The target is Sb55, a modular protein from Xenorhabdus bovienii, or possibly one domain of it: MTELNYEAIGRCKVLREKIEALHTRRHQCVYKLRDETSRLTFSDGYRIPEIAEFDRDLMQSQMKDIALVDSDLMHAVHEFNIWCQEAGEPSIKLNPSTKKDLEKLKPLPFDGFPGSALLRR

The starting design is a 68-residue minibinder: DDEEEEEEREERIEELEEEEEEFFEQLAENSEDMSEEEYEEIKENANLLWSALILLVILESDLIEFDN

This is the structural model for those sequences.
Amino acid sequence: MTELNYEAIGRCKVLREKIEALHTRRHQCVYKLRDETSRLTFSDGYRIPEIAEFDRDLMQSQMKDIALVDSDLMHAVHEFNIWCQEAGEPSIKLNPSTKKDLEKLKPLPFDGFPGSALLRR
Amino acid sequence: DDEEEEEEREERIEELEEEEEEFFEQLAENSEDMSEEEYEEIKENANLLWSALILLVILESDLIEFDN
Repeated sequence: MTELNYEAIGRCKVLREKIEALHTRRHQCVYKLRDETSRLTFSDGYRIPEIAEFDRDLMQSQMKDIALVDSDLMHAVHEFNIWCQEAGEPSIKLNPSTKKDLEKLKPLPFDGFPGSALLRR
Repeated sequence: DDEEEEEEREERIEELEEEEEEFFEQLAENSEDMSEEEYEEIKENANLLWSALILLVILESDLIEFDN
């Protein structure tokens, strides 16, 4: 009989809770960015005056928030996967399509972006 | 499966890129009515906007796969 590794089980429980919280935060951040872009979109297309006046700093901040959450999420998943076998839990996988698409994203038009899945290195 | 979703996202991204081109054509048509500084500011804002729109398409897929 394999004896339970309570340290690994406890670490995976804490990390799963953190991962779930980060996953929820990610959806909130994405929703905020989507809501902001929707304010610039009209039924007859985009209007030059509205684009001229949009809050560029806010949108950049919203994109950076997503990058930070994704970075934290990937780090938490990595740590979970270190312990998951000893805890008797399956590993958590990153979605390969999403990672591939993010790697193909052309450079964002601003500097100072944190190292995240959105910006490599 | 994932390949069909990837193709759908690529098509939506291409549509966004076409809309981006149409916007810059509209901007060029209206460029005589604005200063050089105003024109450049709008270009910078539009570049950010379309980057955000494309990012949002990519992020419709979860970063994490939960298998079960």

The site is largely helical. The binder's second helix lies on the target's Leu33, Thr37, Phe54, Met59, Met63 and Ile66, its tail runs beside target residues 92 to 95, and its first helix meets the target's charged Lys100, Asp101 and Lys104. All structures and binding effects here come from computation rather than measurement.

Each round changes the parent, the best design so far. Replaced residues are the binder's, and the partners they touch are the target's.

Glu10 forms a salt bridge with the target's Lys104, and Ala52 touches Leu33, Met59 and Met63. What happens to predicted binding with Glu10Asp and Ala52Leu? It gets weaker. Asp10 loses the bridge and sits near the like-charged Asp101, while Leu52 loses Leu33. Repulsion or crowding could be responsible.

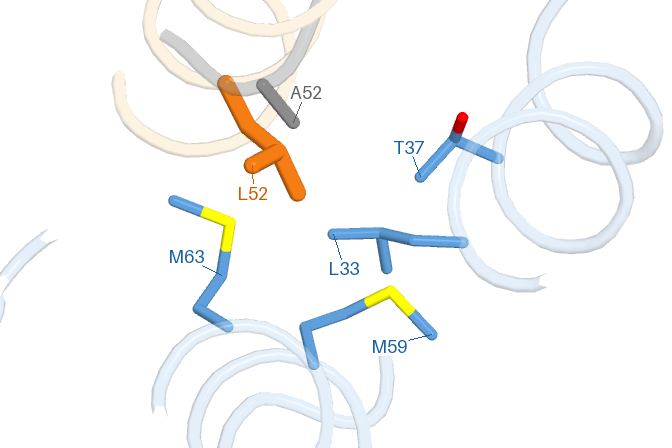
Ala52Leu near the target's Leu33, Met59 and Met63, with the old side chain gray, the new one orange and target residues blue. Throughout, dashed lines are the polar contacts of just the one model drawn; some don't hold up in repeat predictions, and the text doesn't count them.

Phe23 rests on the target's Ile48 and Ile51, and Ala52 on Leu33 and the methionines. Does predicted binding go down after Phe23Leu and Ala52Val? Yes, it does. Leu23 keeps only Ile51, while Val52 retains alanine's partners. Both enlargements of position 52 accompany setbacks, suggesting limited room, though neither is tested alone.

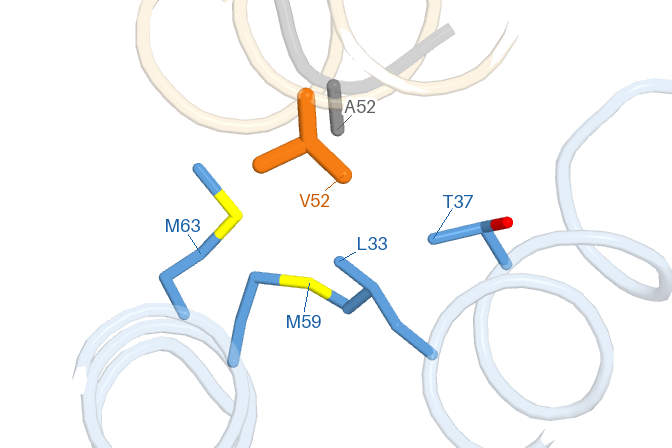
Ala52Val beside the target's Leu33, Met59 and Met63.

Glu44 pairs with the target's Arg56, and Leu53 lies against Thr37. How do Glu44Leu and Leu53Ala affect the modelled bound state? They destabilise it. Leu44 touches Arg56 without a salt bridge, and Ala53 scarcely reaches Thr37. Lost charge pairing or thinner packing may explain it.

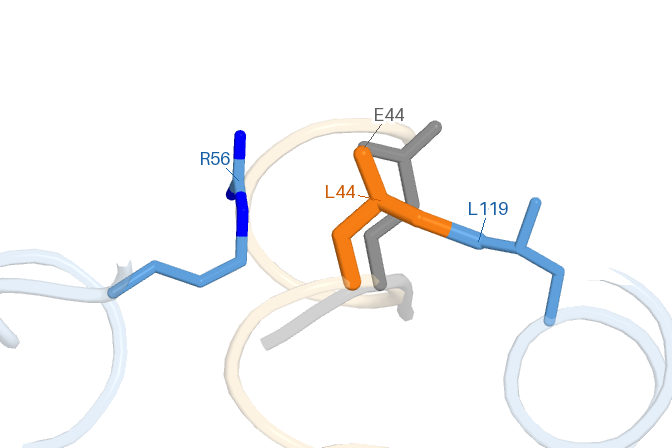
Glu44Leu with the target's Arg56 and Leu119.

Ile42 contacts the target's Ala52, and Leu49 contacts Thr37, Leu40 and Ile51. Is the Ile42Thr, Leu49Val variant a poorer predicted binder than the parent? No, it is about equivalent. Thr42 only grazes the surface, but Val49 settles against Ile51, Phe54 and Met59, perhaps trading one hydrophobic patch for another. The parent stays.

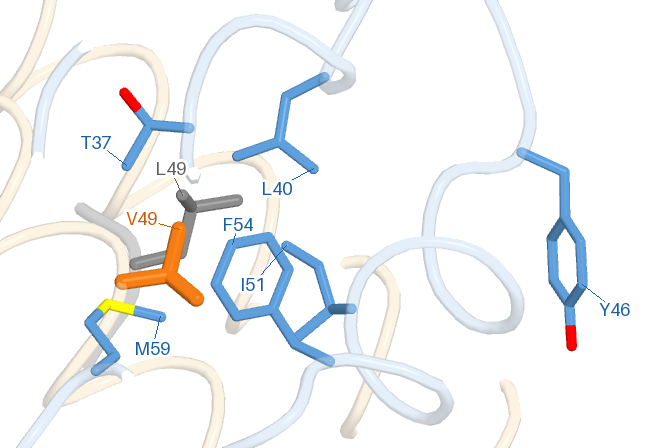
Leu49Val among the target's Thr37, Leu40, Ile51, Phe54 and Met59.

Asn30 touches the target's Ile48, while Asn47 has no steady partner. Would Asn30Pro and Asn47Asp strengthen the predicted grip? No, it stays roughly where it was. Neither new residue holds a contact, so these positions probably contribute little. The starting design remains the parent.

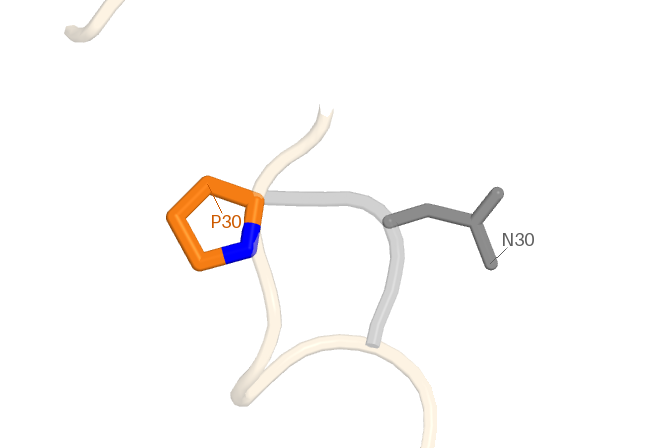
Asn30Pro, with the old binder laid onto the new pose and no target residue close enough to draw.

Ile42 leans on the target's Ala52, and Leu55 on Met63 alone. Is predicted binding worse or better with Ile42Arg and Leu55Phe? Better. Arg42 hardly touches the target, whereas Phe55 reaches Met63, Ile66, Leu102, Leu105 and Phe113. The ring plausibly fills a hydrophobic pocket that leucine left partly empty. Both replacements enter the new parent.

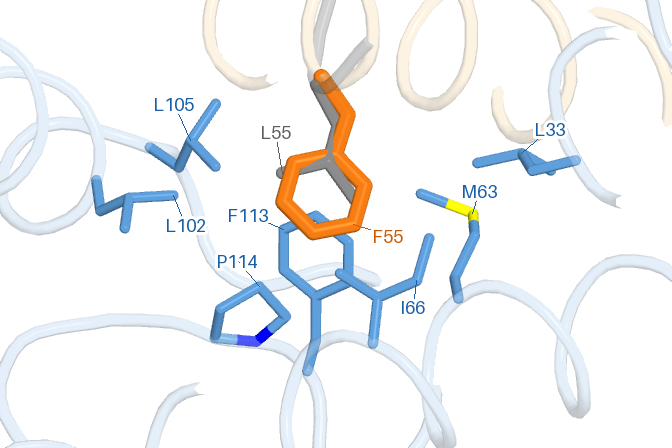
Leu55Phe among the target's Met63, Ile66, Leu102, Leu105 and Phe113.

Arg9 bonds to the target's Ser97 and Asp101, while Asn45 touches Phe54 and hydrogen-bonds to Arg56. What happens to computed binding with Arg9Glu and Asn45Gly? It gets much weaker. Glu9 puts negative charge beside Asp101, and Gly45 barely reaches either partner. Repulsion, lost contacts and glycine's tendency to loosen helices could all contribute.

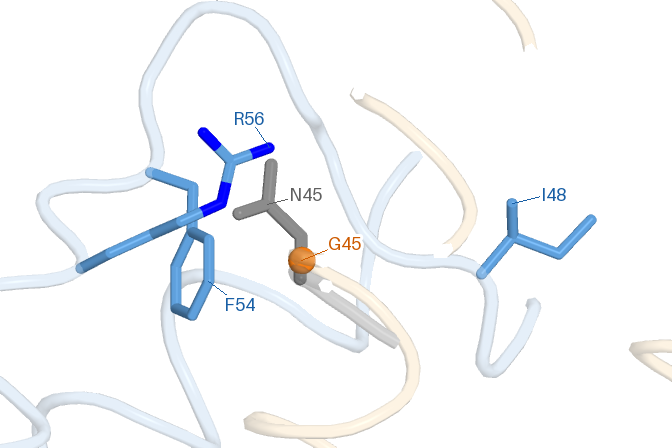
Asn45Gly near the target's Ile48, Phe54 and Arg56.

Leu49 now touches the target's Thr37, Ile48, Phe54 and Met59, and the tail's Ile64 touches Leu73 and Val77. Does predicted binding fall after Leu49Val and Ile64Ala? Yes, it falls. Val49 meets Pro49, Phe54 and Met59, while Ala64 keeps only Leu73. Valine was tolerated earlier, albeit in another parent, so the shortened side chain at 64 is the likelier cause.

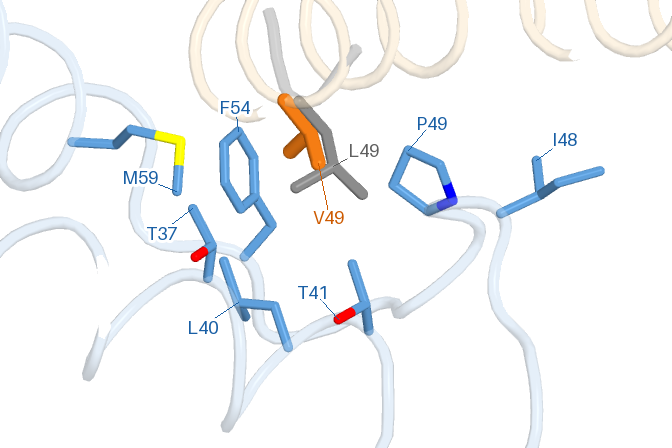
Leu49Val with the target's Thr37, Ile48, Pro49, Phe54 and Met59.

Glu6 makes a salt bridge with the target's Lys100, and Glu19 brushes Tyr46. How do Glu6Lys and Glu19Leu affect the modelled complex? Its stability is essentially unaltered. Lys6 rests on Ser97, and Leu19 has no lasting partner. The lost bridge seems dispensable, perhaps because water competes for such charges. Neither replacement is kept.

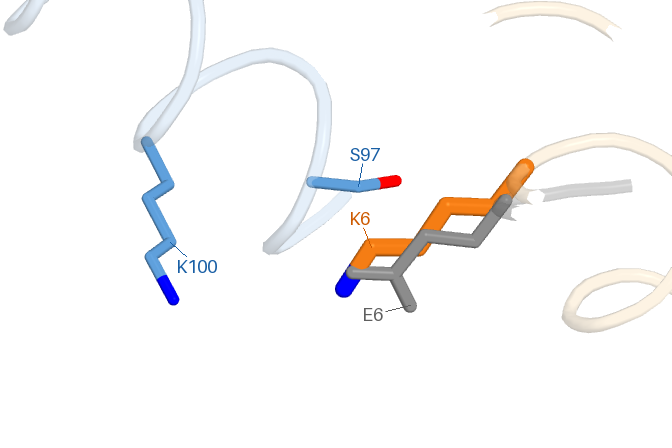
Glu6Lys near the target's Ser97 and Lys100.

Asn47 skims the target's Pro109, and Leu56 lies on Leu33, Arg34 and Thr37. Is the Asn47Tyr, Leu56Ile variant expected to bind more poorly than the parent? Yes, it is. Yet Tyr47 gains Lys106, Pro109 and a hydrogen bond to the Pro107 backbone, and Ile56 keeps leucine's partners. These contacts do not explain the decline.

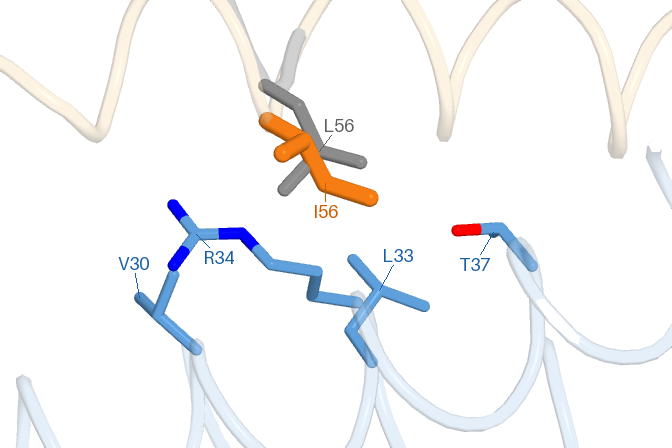
Leu56Ile against the target's Leu33, Arg34 and Thr37.

Leu56 has those same partners, and the tail's Phe66 touches the target's Ile19, Glu20 and His23. Would Leu56Ile with Phe66Trp strengthen the predicted grip? No, it weakens it. Trp66 retains only His23, while Ile56 again keeps its partners. The larger ring may fit badly, and the repeated setback hints that isoleucine's branch near the backbone suits this helix less well.

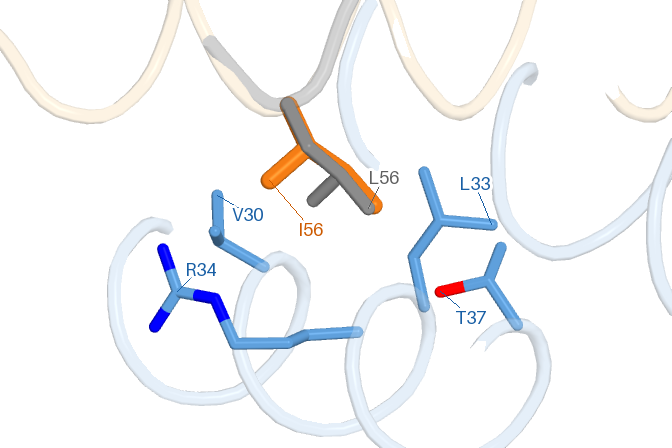
Leu56Ile with the target's Val30, Leu33, Arg34 and Thr37.

Arg9 holds the target's Ser97 and Asp101, and Glu41 rests on Ile51. Is computed binding worse or better with Arg9Tyr and Glu41Lys? Far worse. Tyr9 hydrogen-bonds to Asp101 without a salt bridge, and Lys41 loses steady contact. The binder's Ile58 and Asp62 also lose contacts, so the disturbance may spread beyond the replacements.

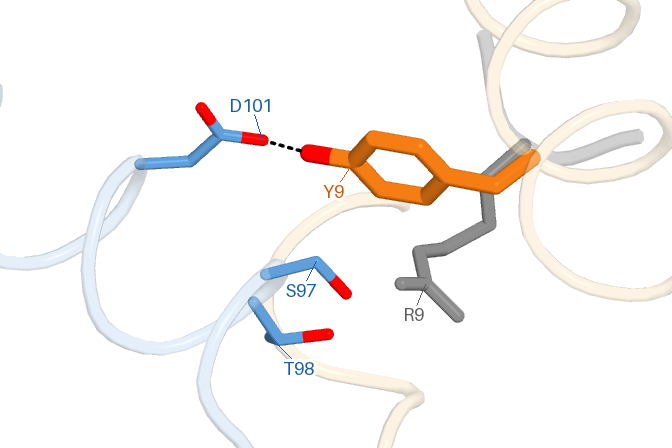
Arg9Tyr beside the target's Ser97, Thr98 and Asp101.

Leu56 covers the target's Leu33, Arg34 and Thr37, and Leu59 touches Val30 and Ile66. What happens to predicted binding with Leu56Phe and Leu59Tyr? It weakens sharply. Phe56 shifts to Val30 and Arg34, while Tyr59 reaches Ile66, Asp70, Leu102 and Leu105, its backbone bonding to Arg26. Extra rings beside the binder's Phe55 may overcrowd the groove.

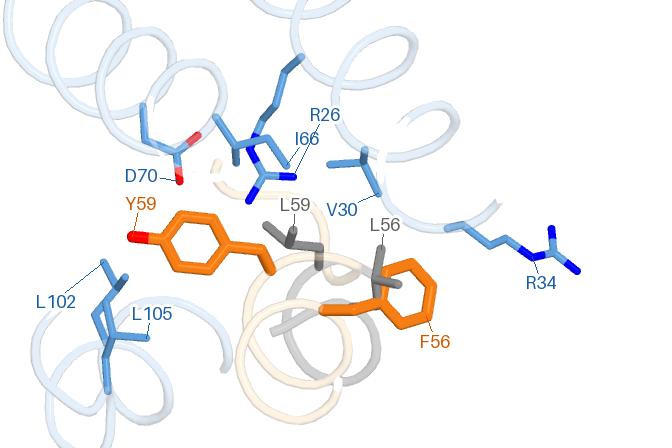
Leu56Phe and Leu59Tyr among the target's Arg26, Val30, Arg34, Ile66, Asp70, Leu102 and Leu105.

Leu59 sits on the target's Val30 and Ile66. Leu63 touches Asp70, Leu73, Met74, Leu94 and Thr98, and pairs backbones with Asn95. Does predicted binding go down after Leu59Met and Leu63Pro? No, it goes up. Met59 touches Ile66 and Asp70, its backbone bonding to Arg26. Pro63 meets Arg26 and Met74 and keeps the Asn95 pairing. Flexible methionine may fit where tyrosine is too bulky, and proline may stiffen the tail. Both pass into the new parent.

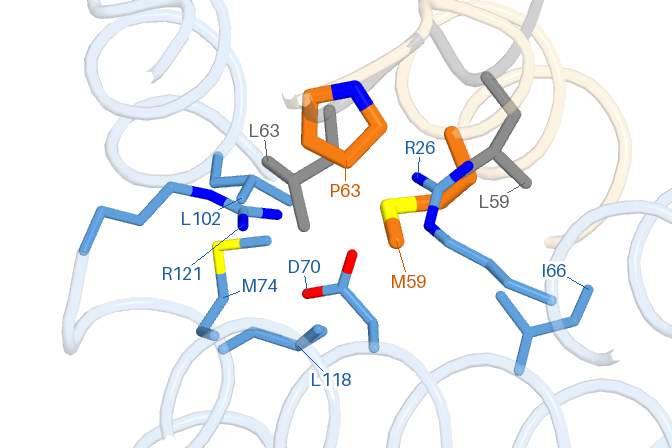
Leu59Met and Leu63Pro near the target's Arg26, Ile66, Asp70 and Met74.

Leu48 nestles among the target's Phe54, Arg56, Met59, Gln60 and Phe110, and Asp62 hydrogen-bonds to His23. How do Leu48Arg and Asp62Tyr affect the modelled bound state? They destabilise it greatly. Arg48 bonds to the Arg56 backbone but loses Gln60 and Phe110, while Tyr62 leaves His23 for Arg26 and Asn95. Positive charge in a greasy pocket beside another arginine is probably costly, though the lost His23 bond may matter too.

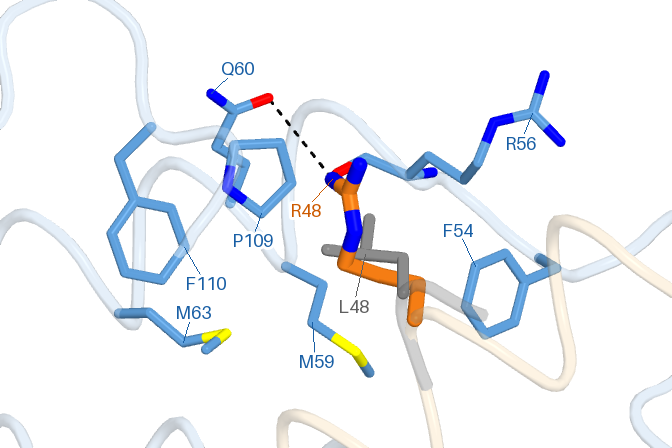
Leu48Arg among the target's Phe54, Arg56, Met59, Gln60 and Phe110.

Arg9 still bonds to the target's Ser97 and Asp101, and Glu44 now simply touches Arg56. Is the Arg9Ala, Glu44Lys variant a poorer predicted binder than the parent? No, it is roughly equivalent, and the parent stands. Ala9 loses its contacts, and Lys44 lies against the like-charged Arg56. Arg9's bridge thus appears optional, so the earlier large losses may reflect glutamate and tyrosine there, or the accompanying replacements.

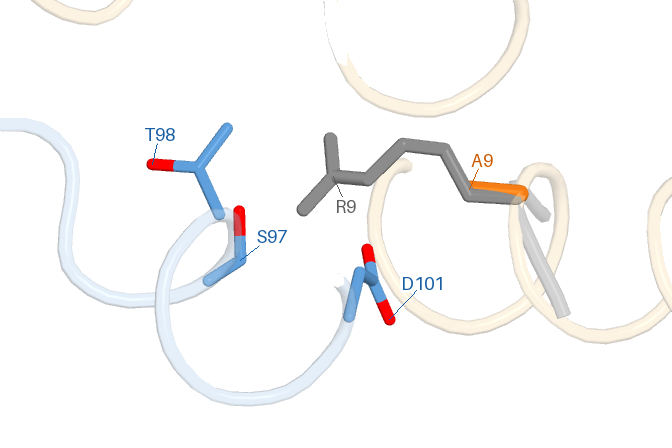
Arg9Ala near the target's Ser97, Thr98 and Asp101.

The best design carries Ile42Arg, Leu55Phe, Leu59Met and Leu63Pro, and is predicted to bind far better than the start: DDEEEEEEREERIEELEEEEEEFFEQLAENSEDMSEEEYEERKENANLLWSALIFLVIMESDPIEFDN

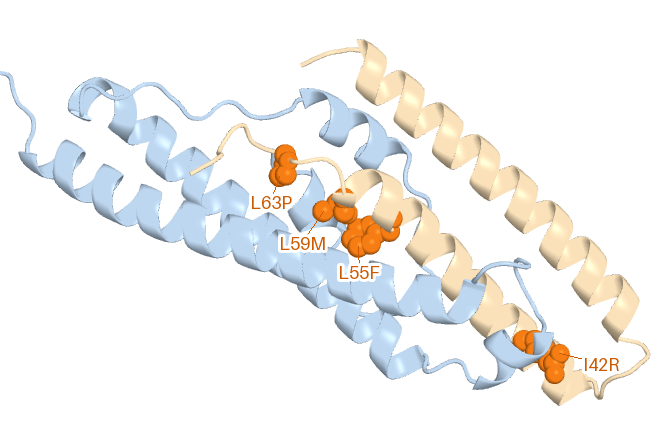
The whole final complex, with the target pale blue, the binder pale orange and side chains that differ from the start as orange spheres.

The predictions favor a closely fitted hydrophobic face on the binder's second helix, although paired replacements leave individual credit uncertain. That face has leucine at 48 against the target's Phe54 and Phe110, leucine or possibly valine at 49, small alanine at 52, and leucines at 53 and 56 against the target's Thr37. Phenylalanine at 55 reaches the pocket lined by the target's Met63, Ile66, Leu105 and Phe113, with flexible methionine at 59 nearby. In the binder's tail, they favor Pro63, Ile64 and Phe66, with backbone pairing to the target's Lys93 and Asn95.

The binder's salt bridges at 6 and 9 appear to matter less than this packing. The predictions discourage charge at 48, glycine at 45, more bulk at 52, isoleucine at 56, rings at 56 and 59, trimming 53 or 64, and new acidic groups close to the target's Asp101.